# Refining a nanobody against an NfeD-like domain

The target was an NfeD-like C-terminal domain-containing protein from an unclassified Lactobacillus.

Target sequence: MDYNFDDRLLWESVILDKENFHDDRLRLNGIYYRYESRMPLKLGDTVIITGTKGNILILEKKMVGDSDVTF

Starting nanobody, numbered sequentially: EVQLVESGGGLVQPGGSLRLSCAASGRTSSVFHAAWFRQAPGQEREFVAGILLELDRTLYADSVRGRFTNSRDNSKNTLYLQMNSLRAEDTAVYYCAALDILKNGNLRRAEEYDYWGQGTLVTVSS

The two are predicted to dock like this:
């Protein structure tokens, strides 16, 4: 088994909507995943998959708007 | 608009090192993601390394993990790619890319990026 198959979701960017975001699940490619996030999530948020723990996705919420961080 | 200029490419022996630079100008404060891609002749652009700027989080392709390191100098609006233990298979034109729009898609795919530099050639030859 190729270890990299689970890593195919790394750095996937997802805009949360009614079709993909249901309570404590995120639906991607027809599959429902549990997730962990350090920030509360709501419809309209954009999240990046930065890791996985088995079937649990590690999500980071992208902050909308300007950043003082330069390149 | 964001402008990107790569530099630092050159000819190096296997096992050697190079540091690439990507200097950014324009509206760089609006950029959310940046990445390095590379393209060998006859091949598609391949993801090398990326950075989620507000999280300071880096992701590396498996083929370069442990050999390449991203870094940046905020005072110069510059990203760096330190490439160590270079191999012939690393020969390619290396591109810096940036994205300032939130969207669906995988950020390891070249098609997701709107801003690109001209590229800098790295040749690893024995």
């Amino acid at each position: 088994m190729d270890y990299n198959f689970d890593d195919r979701l790394l750095w996937e960017s997802v805009i949360l909507d009614k079709e993909n975001f249901h309570d404590d699940r995120l639906r991607l490619n027809g599959i429902y995943y549990r997730y962990e996030s350090r920030m509360p999530l709501k419809l309209g948020d954009t999240v990046i998959i930065t890791g996985t723990k088995g079937n649990i996705l590690i999500l980071e919420k992208k902050m909308v708007g300007d950043s003082d961080v330069t390149f | 608009e964001v402008q990107l200029v790569e530099s630092g490419g050159g000819l190096v022996q296997p096992g050697g090192s190079l540091r690439l630079s990507c200097a950014a100008s324009g509206r760089t404060s609006s950029v959310f993601h940046a990445a390095w891609f590379r393209q060998a002749p006859g091949q598609e652009r391949e993801f090398v390394a990326g950075i989620l700027l507000e999280l300071d989080r880096t992701l590396y392709a498996d083929s370069v993990r442990g050999r390449f390191t991203n870094s940046r100098d905020n005072s110069k609006n510059t990203l760096y790619l330190q490439m160590n233990s270079l191999r012939a298979e690393d020969t390619a034109v290396y591109y810096c890319a940036a994205l300032d729009i939130l969207k669906n898609g995988n950020l390891r795919r070249a098609e997701e990026y709107d801003y690109w530099g001209q590229g800098t050639l790295v040749t690893v030859s024995s």

All structures and binding outcomes here were computed predictions, not measurements.

## Step 1: L102→P

The binder's L102, in CDR3, rested against target T46 and K62. Replacing it with proline left predicted binding about level, so the starting design remained the current lead. Proline touched target I15 instead, and binder I101 picked up T46, perhaps offsetting the loss.

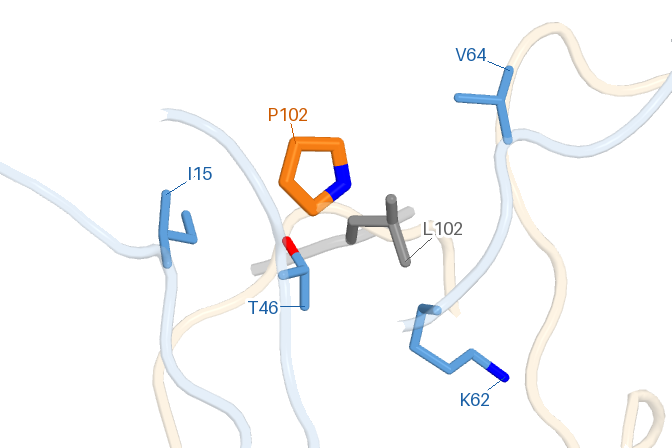
L102→P near target I15, T46, K62 and V64, with the old side chain gray, the new orange and target residues blue. In every panel, a dashed line is a polar contact in that particular model; the discussion ignores those that don't recur across predictions.

## Step 2: K103→Y

K103 in CDR3 hydrogen-bonded through its backbone to target S13. The tyrosine variant was a poorer predicted binder and could not be placed reliably. Tyrosine offers the same backbone, so that bond did not explain the result.

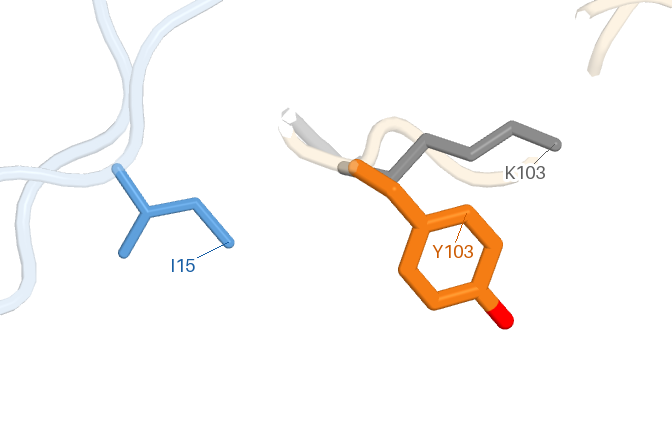
K103→Y beside target I15.

## Step 3: E54→D, K103→G, R108→F

E54 in CDR2 touched target M63 and hydrogen-bonded to its backbone. In CDR3, K103 bonded to target S13, and R108 to the backbone of target D7, R8 and L10. The replacements were predicted to weaken binding greatly, leaving no dependable model. Phenylalanine cannot supply arginine's hydrogen bonds, though any of the three could have contributed.

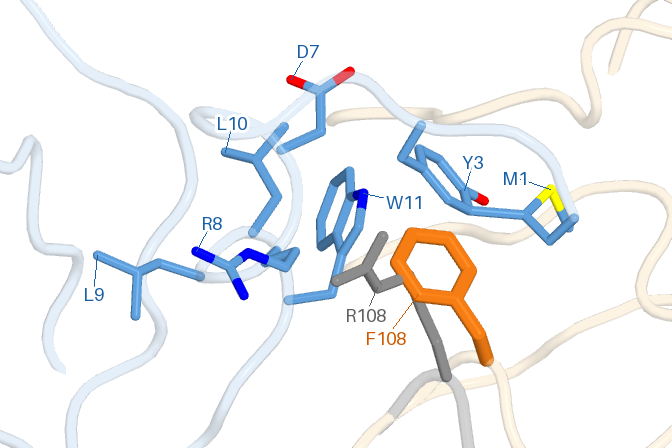
R108→F near target D7, R8, L10 and W11.

## Step 4: H33→K, G105→A, Y113→R

H33 in CDR1 lay against target I48 and K62. In CDR3, G105 bonded backbone to backbone with target S13, and Y113 grazed target W11. This variant was far inferior by the score, with an uncertain placement. Charge repulsion from target K62 or crowding near S13 may have been responsible.

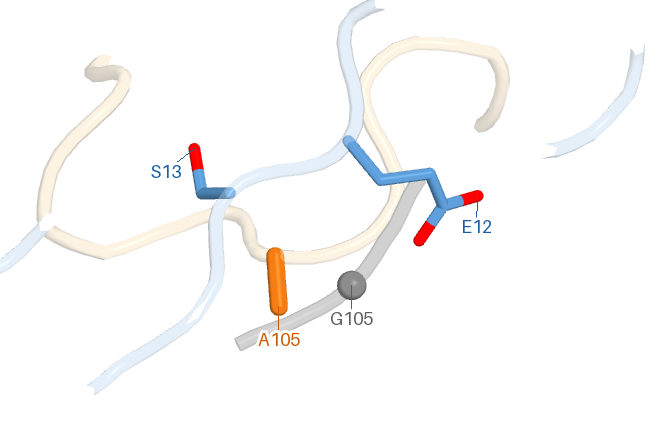
G105→A beside target E12 and S13.

## Step 5: D100→T, L102→P

In CDR3, D100 had no lasting target contact, while L102 met target T46 and K62. The pair gave a better predicted binder, which became the current lead. T100 stayed clear of the target and P102 only brushed it, but binder V31 gained target F71, and binder F32 gained T46 and a backbone bond to K62. Since proline alone had been neutral, T100 probably helped indirectly, alone or with proline.

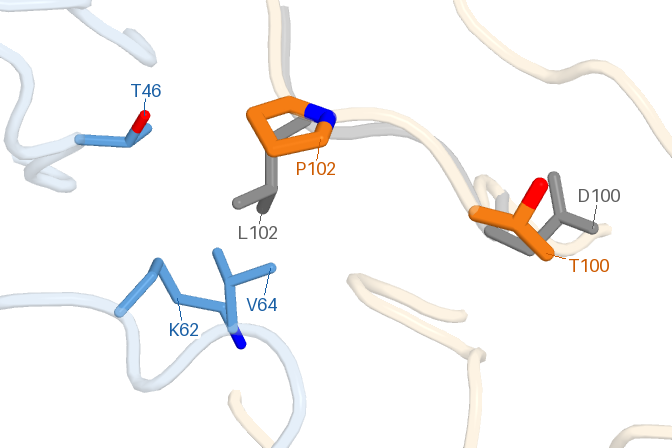
D100→T and L102→P with target T46, K62 and V64.

## Step 6: G50→D, L52→R

In CDR2, G50 skimmed target W11, and L52 contacted target W11, E60 and K62. The result was a much poorer predicted binder whose position was unresolved. Two charges beside tryptophan's largely nonpolar ring were plausibly costly to bury.

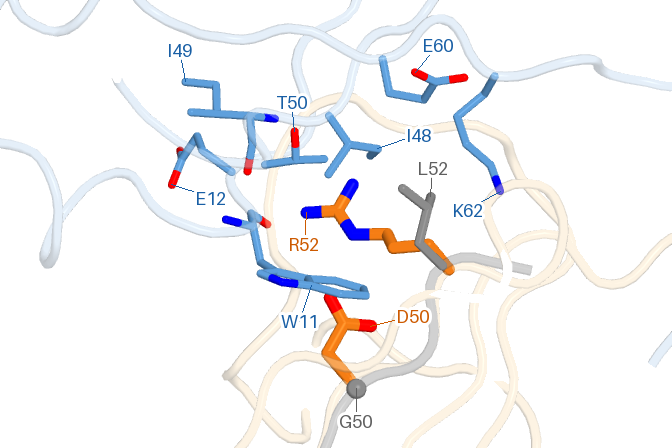
G50→D and L52→R, overlaid on the earlier pose, near target W11, I48, E60 and K62.

## Step 7: D56→G

D56 in CDR2 made no consistent target contact. Glycine was predicted to weaken binding. It made none either, but binder L52 traded target E60 for I48, and binder F32 lost its bond to target K62. Added loop flexibility may have caused these shifts.

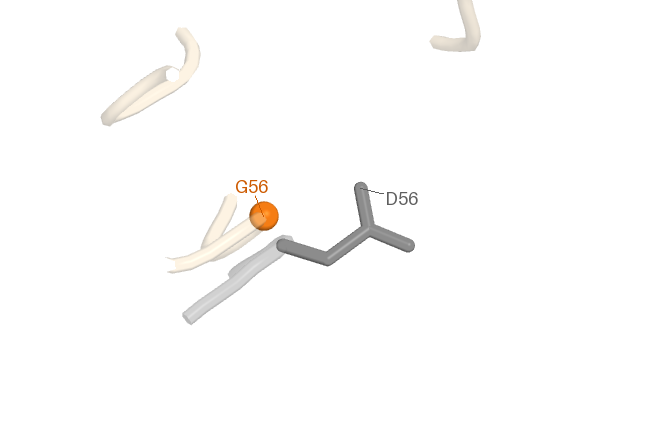
D56→G, with no target residue close enough to draw.

## Step 8: E54→Q, R108→F

Binder E54 now formed a salt bridge with target K62, bonded to M63 and touched V69; R108 still held the backbone of target D7, R8 and L10. By the score, the variant was greatly inferior, and its docking was unreliable. Both replacements removed charged partners for the target's polar groups, a likely cost.

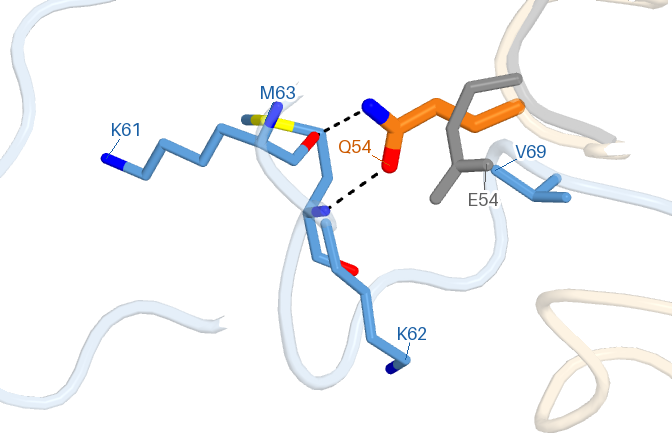
E54→Q among target K61, K62, M63 and V69.

## Step 9: K103→E

Binder K103 again offered only its backbone bond to target S13. Reversing its charge was predicted to weaken binding sharply. The bond survived and binder L107 gained target I48, but binder H33, L52 and N104 lost target W11, E60 and I15, respectively. With step 2, this suggested that lysine's charge or shape mattered in ways the contacts did not reveal.

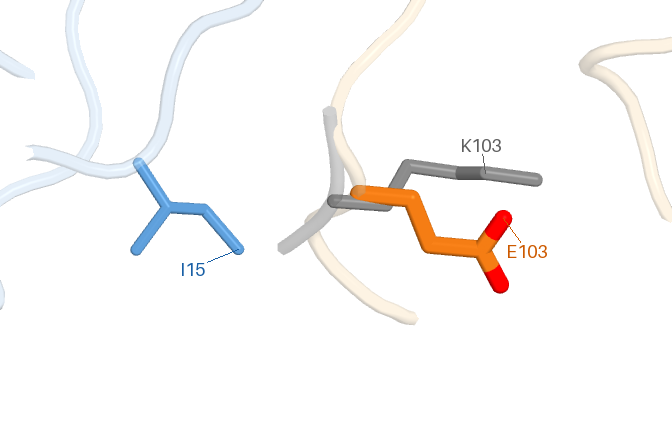
K103→E beside target I15.

## Step 10: L52→V, G105→L, L107→F

Binder L52 touched target W11, E60 and K62. G105 and L107 in CDR3 paired their backbones with target S13 and W11, respectively. A far poorer predicted binder resulted, without a trustworthy structure. Larger side chains may have obstructed the close approach that backbone pairing requires.

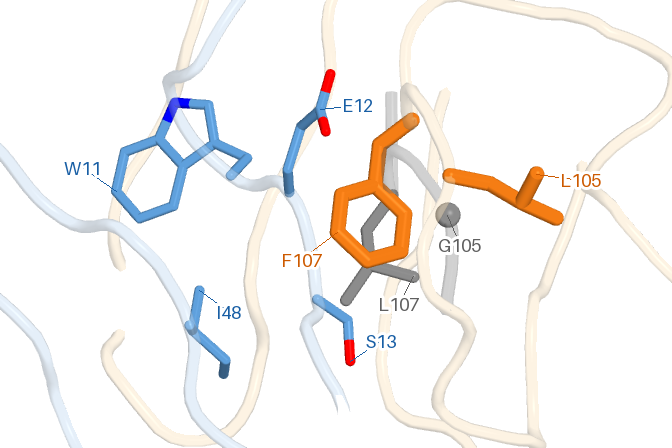
G105→L and L107→F near target W11, E12, S13 and I48.

## Step 11: L59→G, K103→S

L59 in CDR2 covered target L10 and W11, while binder K103 bonded to target S13. The double replacement was markedly inferior by the score. S103 kept that bond, but G59 scarcely reached W11, and binder L52 and N104 lost target E60 and I15. Reduced hydrophobic burial and the missing lysine could both have mattered.

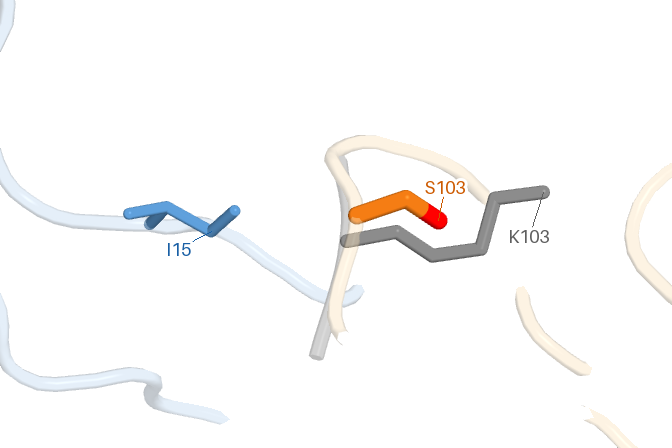
K103→S beside target I15.

## Step 12: K103→G, N106→D

Binder K103 bonded to target S13. N106 in CDR3 hydrogen-bonded to target E12 and the backbone of R8 and L10. These changes were predicted to weaken binding severely, and no convincing complex emerged. Aspartate lacks asparagine's side-chain hydrogen-bond donor and might repel E12, although losing lysine confounded the comparison.

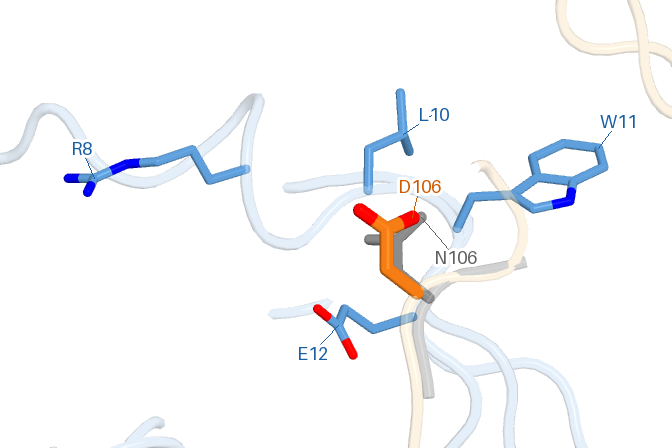
N106→D among target R8, L10, W11 and E12.

## Step 13: L52→R, N106→E

Binder L52 lay on target W11, E60 and K62, and N106 bridged target R8, L10 and E12. This too was a much poorer predicted binder, with no settled placement. An acid again faced E12 and arginine again adjoined W11; either could have been unfavorable.

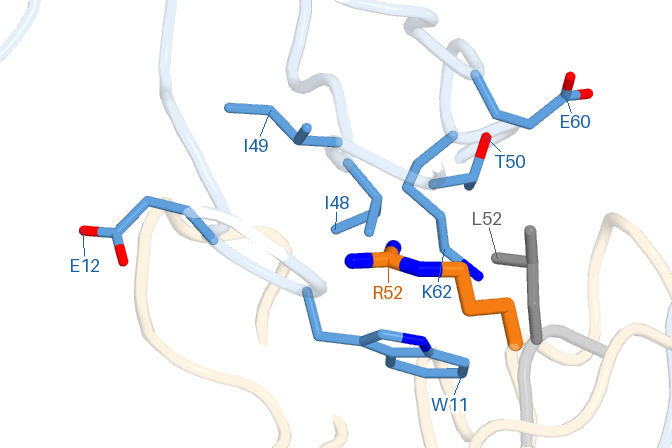
L52→R, overlaid on the earlier pose, near target W11, I48, E60 and K62.

## Step 14: G50→A, R108→L

Binder G50 lightly touched target W11, and R108 bonded to the backbone of target D7, R8 and L10. The variant was inferior by the score. Both new side chains contacted W11, but arginine's bonds vanished, as did one from binder R72 to target T70. Extra nonpolar contact apparently could not compensate.

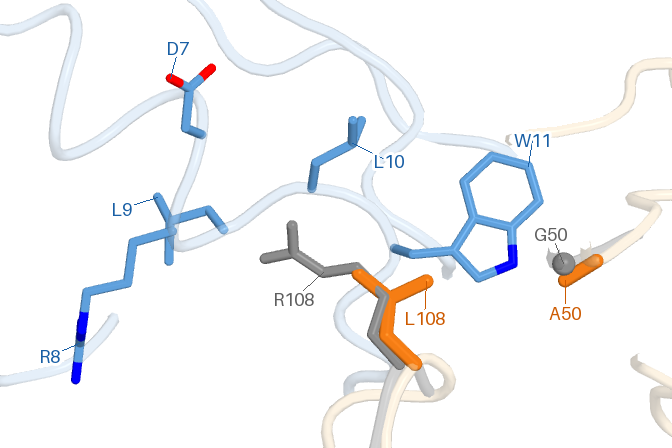
G50→A and R108→L near target D7, R8, L10 and W11.

## Step 15: D56→G, I101→E, E112→M

Neither D56 in CDR2 nor I101 and E112 in CDR3 touched the target consistently. Together, the replacements were predicted to strengthen binding, and all entered the current lead. The new residues also lacked stable contacts, but binder L52 and L107 gained target I48, P102 gained I15, and L52 lost E60. Since G56 alone had been unfavorable, the CDR3 changes probably contributed, perhaps by reshaping the loop.

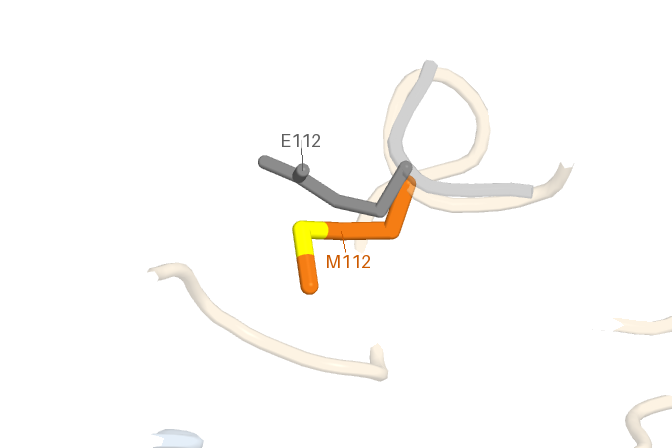
E112→M, with no target residue close enough to draw.

## Step 16: H33→S

H33 in CDR1 now only grazed target I48 and K62. Serine gave a better predicted binder and joined the current lead. It made no lasting contact itself. Binder E54 settled against target M63 and P102 against K62, while E54's salt bridge and F32's backbone bond to K62 disappeared. Removing the ring may have let neighbors fit better.

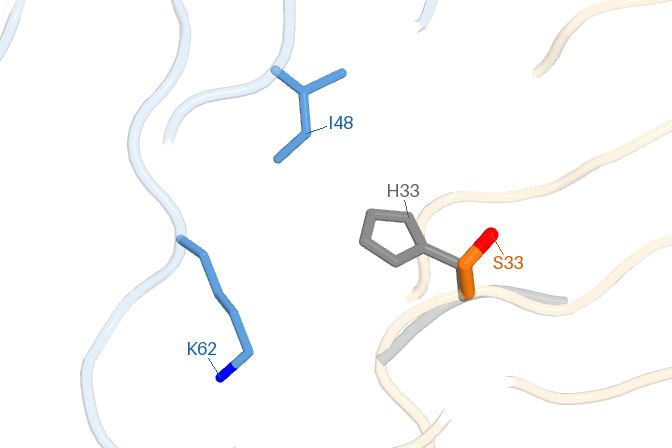
H33→S near target I48 and K62.

## Step 17: G50→N, L55→G

In CDR2, G50 brushed target W11 and L55 leaned on target E60. The pair was predicted to weaken binding. N50 contacted W11 and binder F32 gained target T46, but G55 lost E60 and binder P102 lost target K62. Leucine's missing surface may have outweighed the gains.

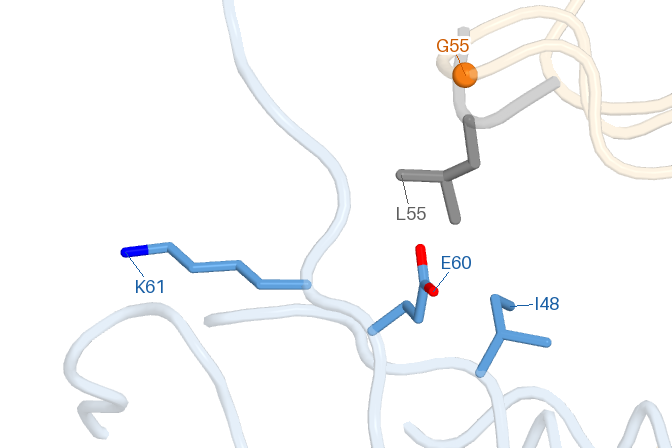
L55→G near target I48, E60 and K61.

## Step 18: L52→V, G105→Y, N106→Y

Binder L52 contacted target W11 and I48, G105 paired with target S13, and N106 bonded to target R8, L10 and E12. The variant was far inferior by the score and could not be positioned confidently. Two bulky rings probably disrupted CDR3's hydrogen bonding, though the shorter valine may also have contributed.

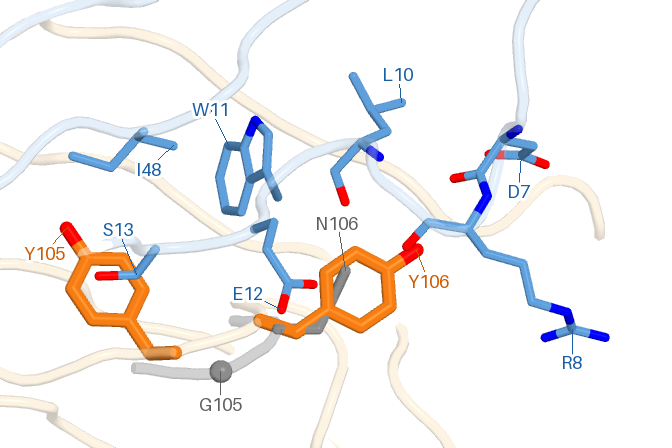
G105→Y and N106→Y, overlaid on the earlier pose, near target R8, L10, E12 and S13.

## The resulting design

The best design came from step 16 and carried H33→S, D56→G, D100→T, I101→E, L102→P and E112→M. It was a far better predicted binder than the start, with a confidently modelled interface.

Final sequence: EVQLVESGGGLVQPGGSLRLSCAASGRTSSVFSAAWFRQAPGQEREFVAGILLELGRTLYADSVRGRFTNSRDNSKNTLYLQMNSLRAEDTAVYYCAALTEPKNGNLRRAEMYDYWGQGTLVTVSS

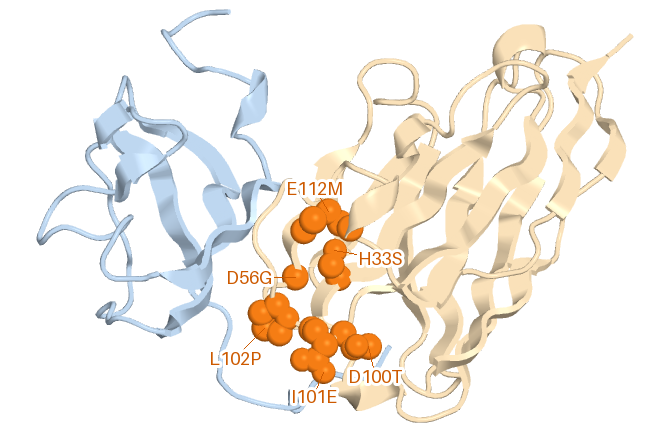
The final complex, with the target pale blue, the binder pale orange and side chains differing from the start as orange spheres.

## What this target wants

The predictions favored preserving binder residues 103–108, which ran along target D7 to I15. That meant lysine at 103, glycine at 105 and leucine at 107 for backbone pairing, and hydrogen-bond donors at N104, N106 and R108. Only K103 was tested alone among these.

They also favored leucines at binder 52, 55 and 59 against target L10, W11, I48 and E60, and glutamate at 54 beside target M63. Binder R27 and R57 formed untested salt bridges with target D66 and E60. Target F71 nestled among binder L4, C22, A24, A34 and L79, an untested arrangement deserving caution because those positions are normally buried within a nanobody.

Predicted gains came from peripheral changes, including a small serine at binder 33. The combinations to avoid put charges at binder 50 or 52, bulk at 105–107 or acids at 106, or gave up K103 or R108.